# Reading substitutions in a minibinder against a universal stress protein

The target is a bacterial universal stress protein: MAEVEINKVIIPVDFSSVTNKVVDYATGVAEKLGAHVIFFHVVSDFKGYEMMLVHPSFNQMIEDLKKASKAKIEALVEDHKDLKKGAEGRVAVGDAVEEIIALAEAEKADMIIIGTHGTRGLEKILMGSTAEKVVKKAPCPVLTFNPFK

The starting design is a 67-residue minibinder: MTEEEKKEYKIKIPILKKLLREVYKVMDKKTVEAILPTIKKHKHEEGVNPDKTIEKTAAEHEAELNN

Every structure and binding effect described here is a computational prediction, and none has been measured.

## Positions along the binder's three helices

Q: Can I order E60L/E64F without worrying about losing binding?

A: No, binding is predicted to drop. Two glutamates on binder helix 3 become hydrophobic. Neither this candidate nor the starting design docks reliably in the model, so contacts cannot explain the drop, and neither substitution can be singled out. The starting design remains the parent sequence, the best so far and the basis for the next candidate.

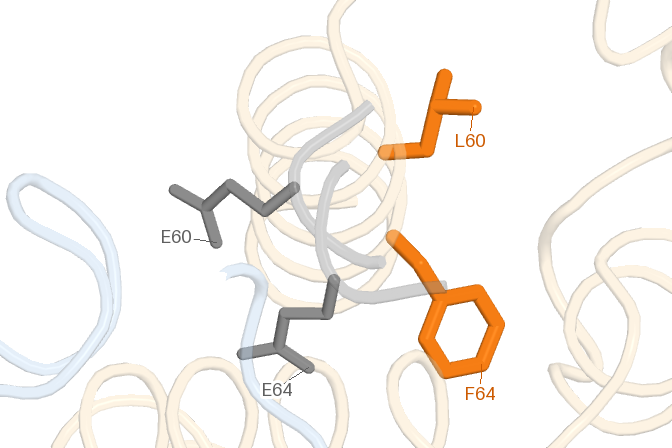
Close-up of E60L/E64F, with old side chains in gray and new ones in orange; target residues, blue when shown, are too distant to appear. Throughout, dashed lines are the polar contacts of just the one model drawn; some don't hold up in repeat predictions, and the text doesn't count them.

Q: Good or bad for binding: P14D?

A: Neither good nor bad, by prediction. Aspartate replaces a proline in binder helix 1, adding a negative charge and a backbone NH. Removing proline often steadies a helix, but the binder still has no settled position on the target. The parent sequence stays.

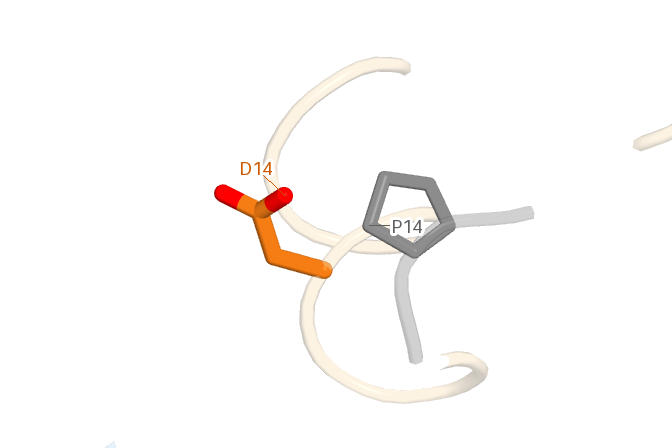
Close-up of P14D, with no target residue near enough to draw.

Q: In the computational model, does K6L tighten or loosen the complex with the target?

A: It loosens the modelled complex. A charged lysine early in binder helix 1 becomes a nonpolar leucine. With neither version placed reliably, the cause is unclear, and K6 is retained.

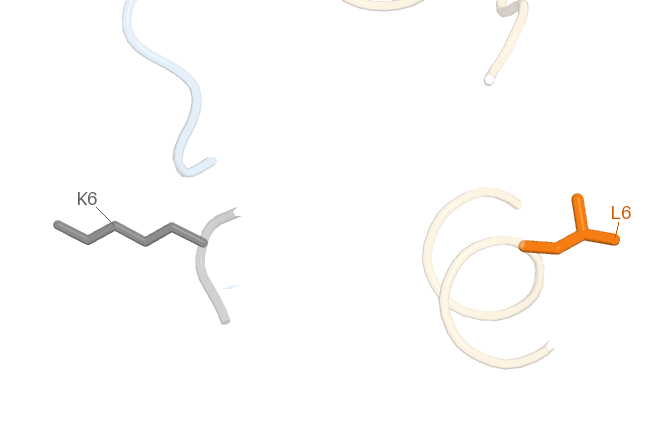
Close-up of K6L, with no target residue within drawing range.

Q: Is I11F/H42A an upgrade?

A: No, more of a predicted sidegrade. The binder gains an aromatic ring on helix 1 and loses a histidine ring on helix 2. Its placement remains uncertain, and the pair is set aside.

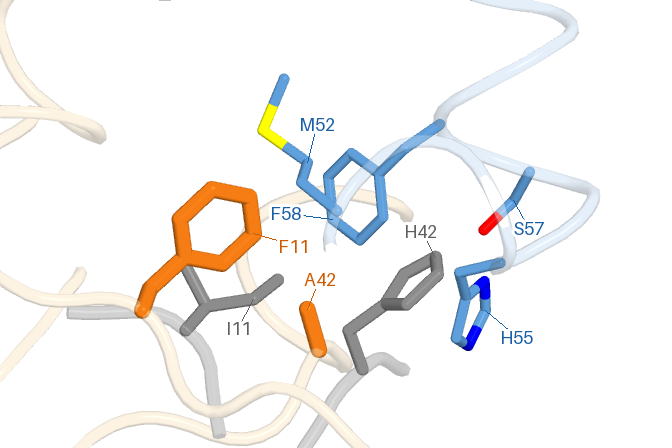
Close-up of I11F/H42A with target M52, H55, S57 and F58.

Q: Would the Y9F variant bind the target more weakly than the parent sequence, or more strongly?

A: Probably neither; predicted binding is roughly equal. This helix 1 residue keeps its ring and sheds only a hydroxyl group. No dependable interface appears, and the binder keeps Y9.

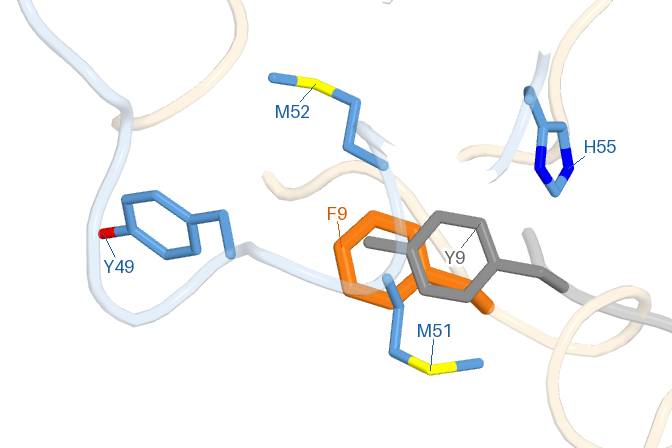
Close-up of Y9F with target Y49, M51, M52 and H55.

Q: Is K6I/V23M a gain-of-affinity pair of substitutions?

A: No, predicted affinity is about the same. On binder helix 1, isoleucine removes a positive charge and methionine lengthens a nonpolar side chain. There are no trustworthy contacts to interpret, and the pair is not adopted.

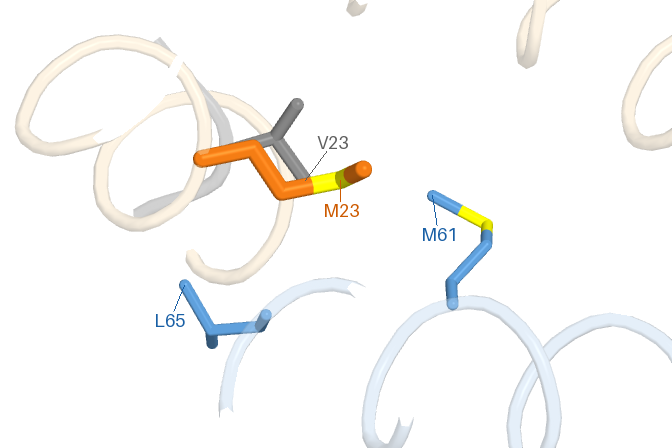
Close-up of V23M with target M61 and L65.

Q: Can I order I11V/E64D without worrying about losing binding?

A: Yes, binding is expected to hold steady. Each substitution shortens a binder side chain by one carbon while preserving its chemistry, nonpolar on helix 1 and acidic on helix 3. Docking stays unresolved, and the parent sequence stands.

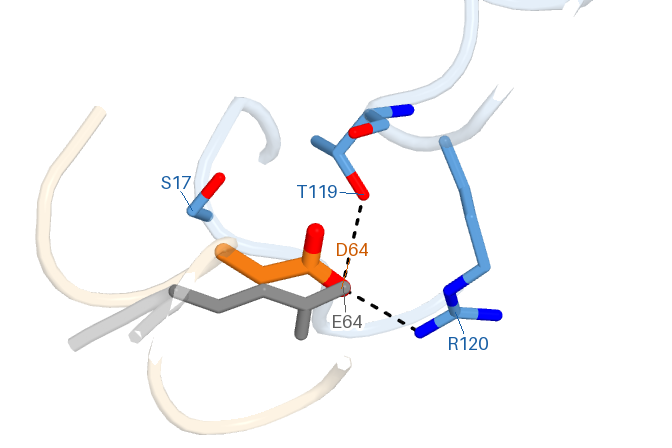
Close-up of E64D with target S17, T119 and R120.

## Around target F58

Q: Good or bad for binding: H42A?

A: Neither, according to the model. Tested alone, trimming this helix 2 histidine to a methyl group makes little difference to a binder that has no clear position on the target. H42 stays.

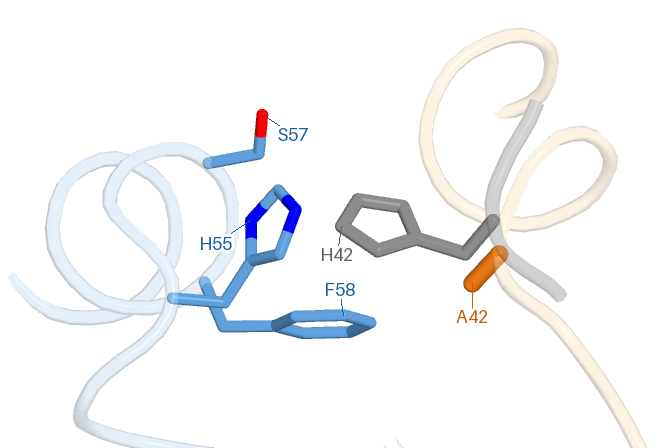
Close-up of H42A with target H55, S57 and F58.

Q: In the computational model, does H42V tighten or loosen the complex?

A: Neither; modelled binding is essentially unchanged. A branched, nonpolar valine does no more than alanine to settle the binder in place, so histidine is again retained.

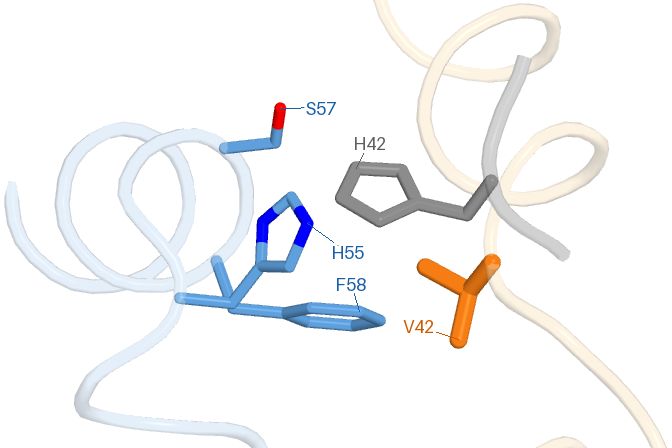
Close-up of H42V with target H55, S57 and F58.

Q: Is I15F an upgrade?

A: Yes, a predicted upgrade. With isoleucine at this helix 1 position the binder has no reliable placement, whereas with phenylalanine it docks convincingly. The new ring nestles among target F46, Y49, M52, L53, F58 and I62. A broad aromatic side chain probably fills this hydrophobic, ring-rich pocket better than the smaller isoleucine, giving the helix an anchor. This candidate becomes the parent sequence.

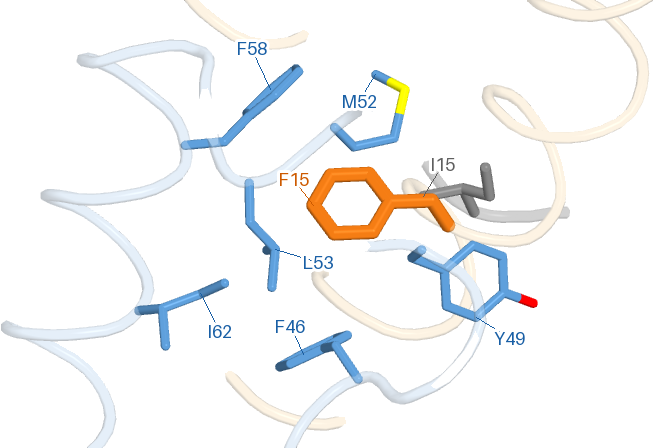
Close-up of I15F with target F46, Y49, M52, L53, F58 and I62.

Q: Would the H42I variant bind more weakly than the parent sequence, or more strongly?

A: More weakly, the model predicts. Binder H42 rests against target H55 and F58 in the parent sequence, and with isoleucine the docking becomes uncertain. A flat, polar ring may suit those two target rings better than a branched hydrocarbon does. Alanine and valine may look harmless here only because their parent sequence has no defined interface to lose. H42 is kept.

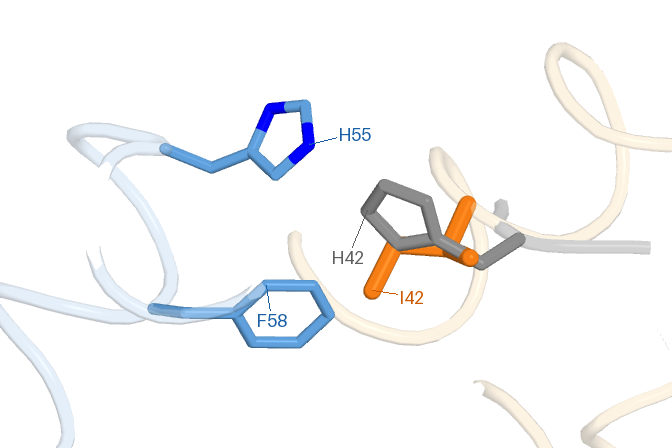
Close-up of H42I with target H55 and F58.

## The target's L65 helix and S17 loop

Q: Is M27I a gain-of-affinity substitution?

A: No, it reduces predicted affinity. Binder M27, in the loop after helix 1, lies against target D64 and L65, while the isoleucine version has no dependable placement. Both side chains are hydrophobic, so shape is the likelier issue: methionine is long and flexible, whereas isoleucine branches close to the backbone. M27 stays.

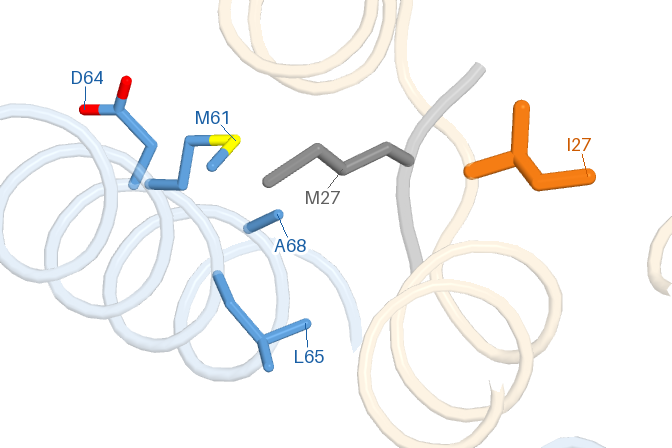
Close-up of M27I with target M61, D64, L65 and A68.

Q: Can I order I11L/E22W without worrying about losing binding?

A: No, predicted binding drops sharply. On helix 1 of the parent sequence, I11 touches target Y49, M51 and M52, and E22 leans on target L65. The candidate loses its defined position altogether. Tryptophan may be too bulky, or leucine's different branching may fit poorly, but the pair does not separate these possibilities. Both are discarded.

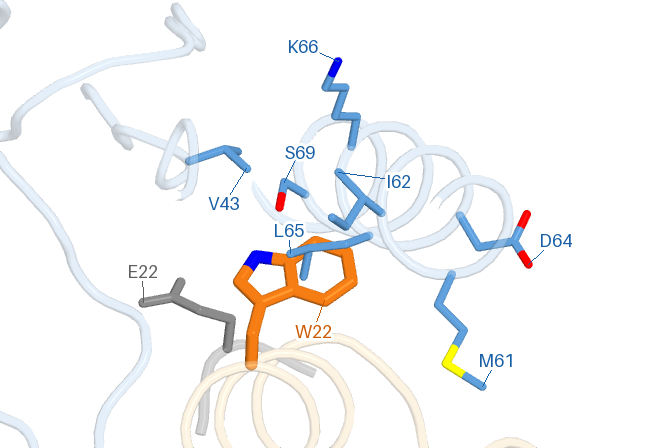
Close-up of E22W with nearby target residues, including M61, I62, L65 and K66.

Q: Good or bad for binding: L65D?

A: Neither good nor bad in the prediction. The binder's own L65, on helix 3, only grazes target S17, and aspartate makes no consistent target contact. Elsewhere, binder H42 loses its packing against target H55. Position 65 seems peripheral enough to tolerate a charge, but the substitution is not carried forward.

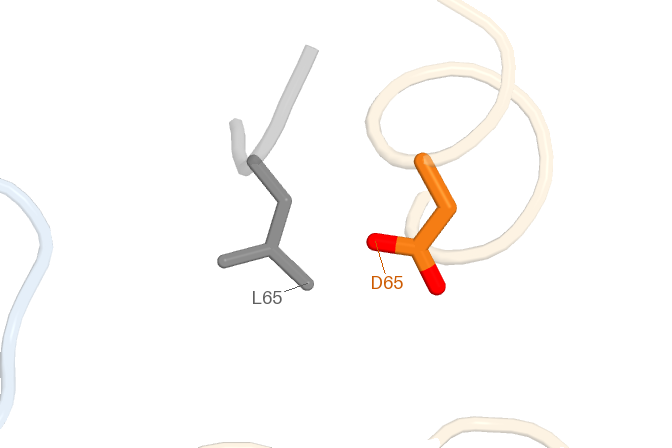
Close-up of binder L65D, with no target residue close enough to show.

## The target's F46–Y49 loop and the wider interface

Q: In the computational model, does F15Y/I39V tighten or loosen the complex?

A: It greatly loosens the modelled complex. In the parent sequence, binder F15 occupies the hydrophobic pocket and I39, on helix 2, presses on target M61. The candidate no longer docks reliably. Tyrosine may bury a hydroxyl without a hydrogen-bond partner, and the shorter valine may cover M61 less well. Either or both could be responsible, and neither is kept.

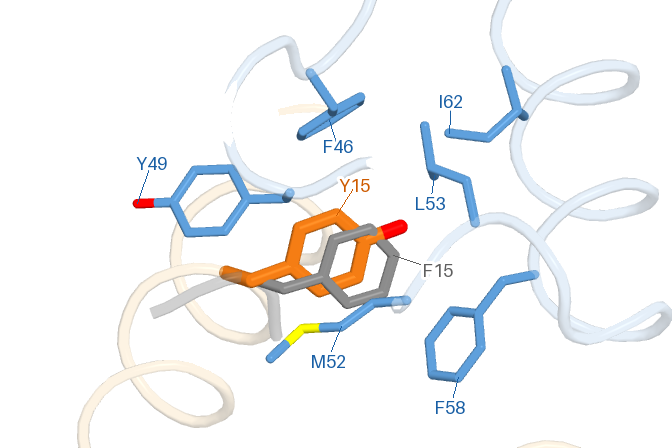
Close-up of F15Y with target F46, Y49, M52, L53, F58 and I62.

Q: Is P14D/K43M an upgrade?

A: Yes, the model rates it an upgrade. Binder position 14 touches target Y49 as either proline or aspartate, and position 43, on helix 2, has no persistent target contact as either lysine or methionine. The added contact is elsewhere, between binder E8 and target M51, so local contacts do not explain the gain. Removing proline may let helix 1 sit better, but P14D has been tested alone only on the poorly docked starting design, so neither substitution gets sole credit. Both enter the parent sequence.

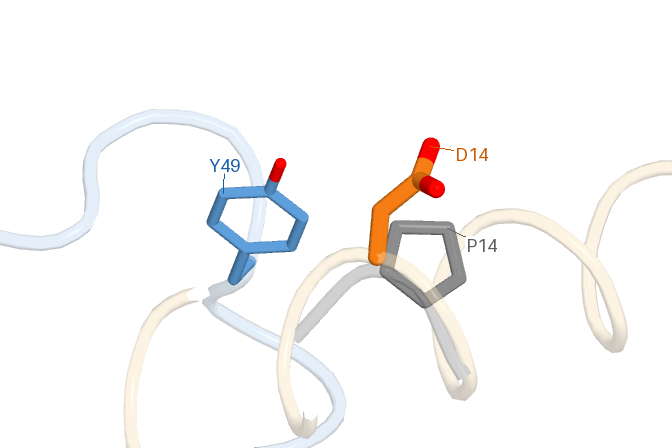
Close-up of P14D with target Y49.

Q: Would the E64S variant bind more weakly than the parent sequence, or more strongly?

A: Probably neither; the two are computed to be roughly equal. Binder E64 touches target S17 and hydrogen-bonds to its backbone. Serine instead bonds to S17 through its own backbone, and binder H42 gains a hydrogen bond to target H55. The glutamate side chain thus appears dispensable, though the parent sequence keeps it.

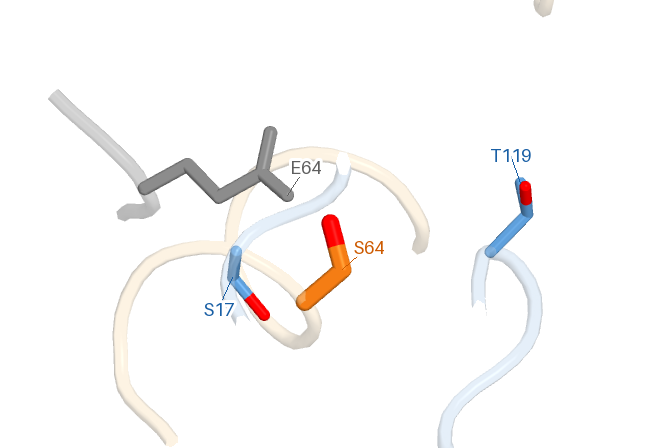
Close-up of E64S with target S17 and T119.

Q: Is L19N a gain-of-affinity substitution?

A: No, it greatly reduces predicted affinity. Binder L19, one helical turn from F15, sits against target F46 and F58, and with asparagine the model cannot place the binder reliably. Asparagine is of similar size, but its amide needs hydrogen-bond partners that these rings are ill suited to provide, which probably explains the loss. L19 stays.

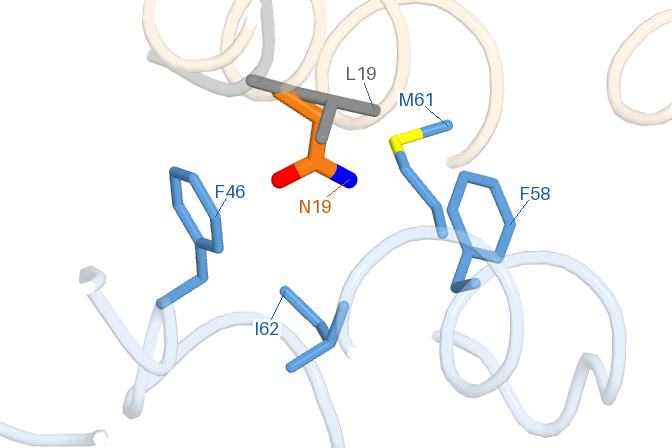
Close-up of L19N with target F46, F58, M61 and I62.

Q: Can I order V23M without worrying about losing binding?

A: Yes, binding is predicted to improve greatly. Valine on binder helix 1 scarcely reaches target L65, whereas the longer methionine lies against it. Binder M27 also gains contact with target A68, and binder M43 and E46 with target M52, while binder L16 loses touch with target F58. Methionine seems to fill a gap and adjust how the binder sits. Its lack of benefit in K6I/V23M may reflect the absence of the binder's F15 anchor there, or an offsetting effect of K6I. V23M is carried forward.

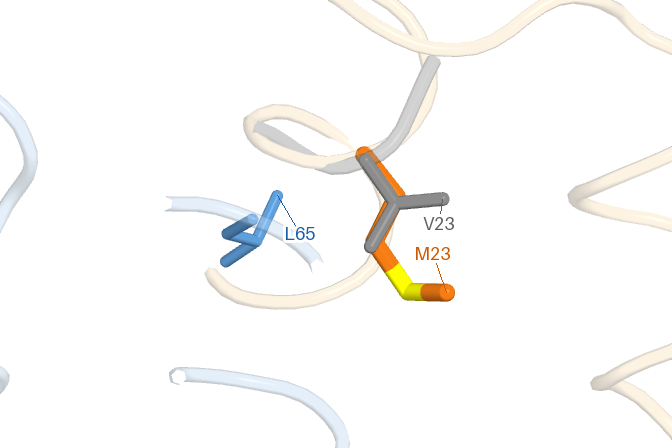
Close-up of V23M with target L65.

## The whole interface

The best design carries P14D/I15F/V23M/K43M. Its interface is modelled with confidence, and its predicted binding is far better than that of the starting design.

Its sequence is: MTEEEKKEYKIKIDFLKKLLREMYKVMDKKTVEAILPTIKKHMHEEGVNPDKTIEKTAAEHEAELNN

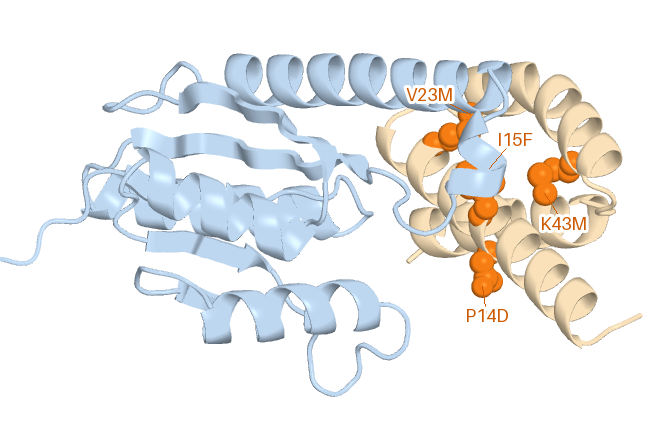
The whole final complex, with the target in pale blue, the binder in pale orange and side chains that differ from the start as orange spheres.

The predictions favor a binder whose helix 1 presents well-fitted hydrophobic side chains to the target. Phenylalanine at binder position 15 appears to be the anchor, surrounded by target F46, Y49, M52, L53 and F58. Leucine at 19 continues the nonpolar surface over target F46, F58 and M61. Long, flexible methionines are preferred to the branched residues tried at binder positions 23 and 27, where both meet target L65.

Binder helix 2 supplies a second surface. Histidine is favored over isoleucine at 42, where in the best design it hydrogen-bonds to target H55 and S57 and touches F58. Binder I35, T38 and I39 cover target M61. Aspartate at binder position 14 and methionine at 43 are supported as a pair, while helix 3 makes little contact and tolerates serine at 64 or aspartate at 65.

The predictions argue against a polar residue such as asparagine at binder position 19, a short one at 23, and isoleucine at 27 or 42. They also disfavor F15Y/I39V and I11L/E22W as pairs. Adding hydrophobicity indiscriminately is no help, since K6L and E60L/E64F both lower predicted binding. The model favors nonpolar side chains where their length and shape match the target's surface.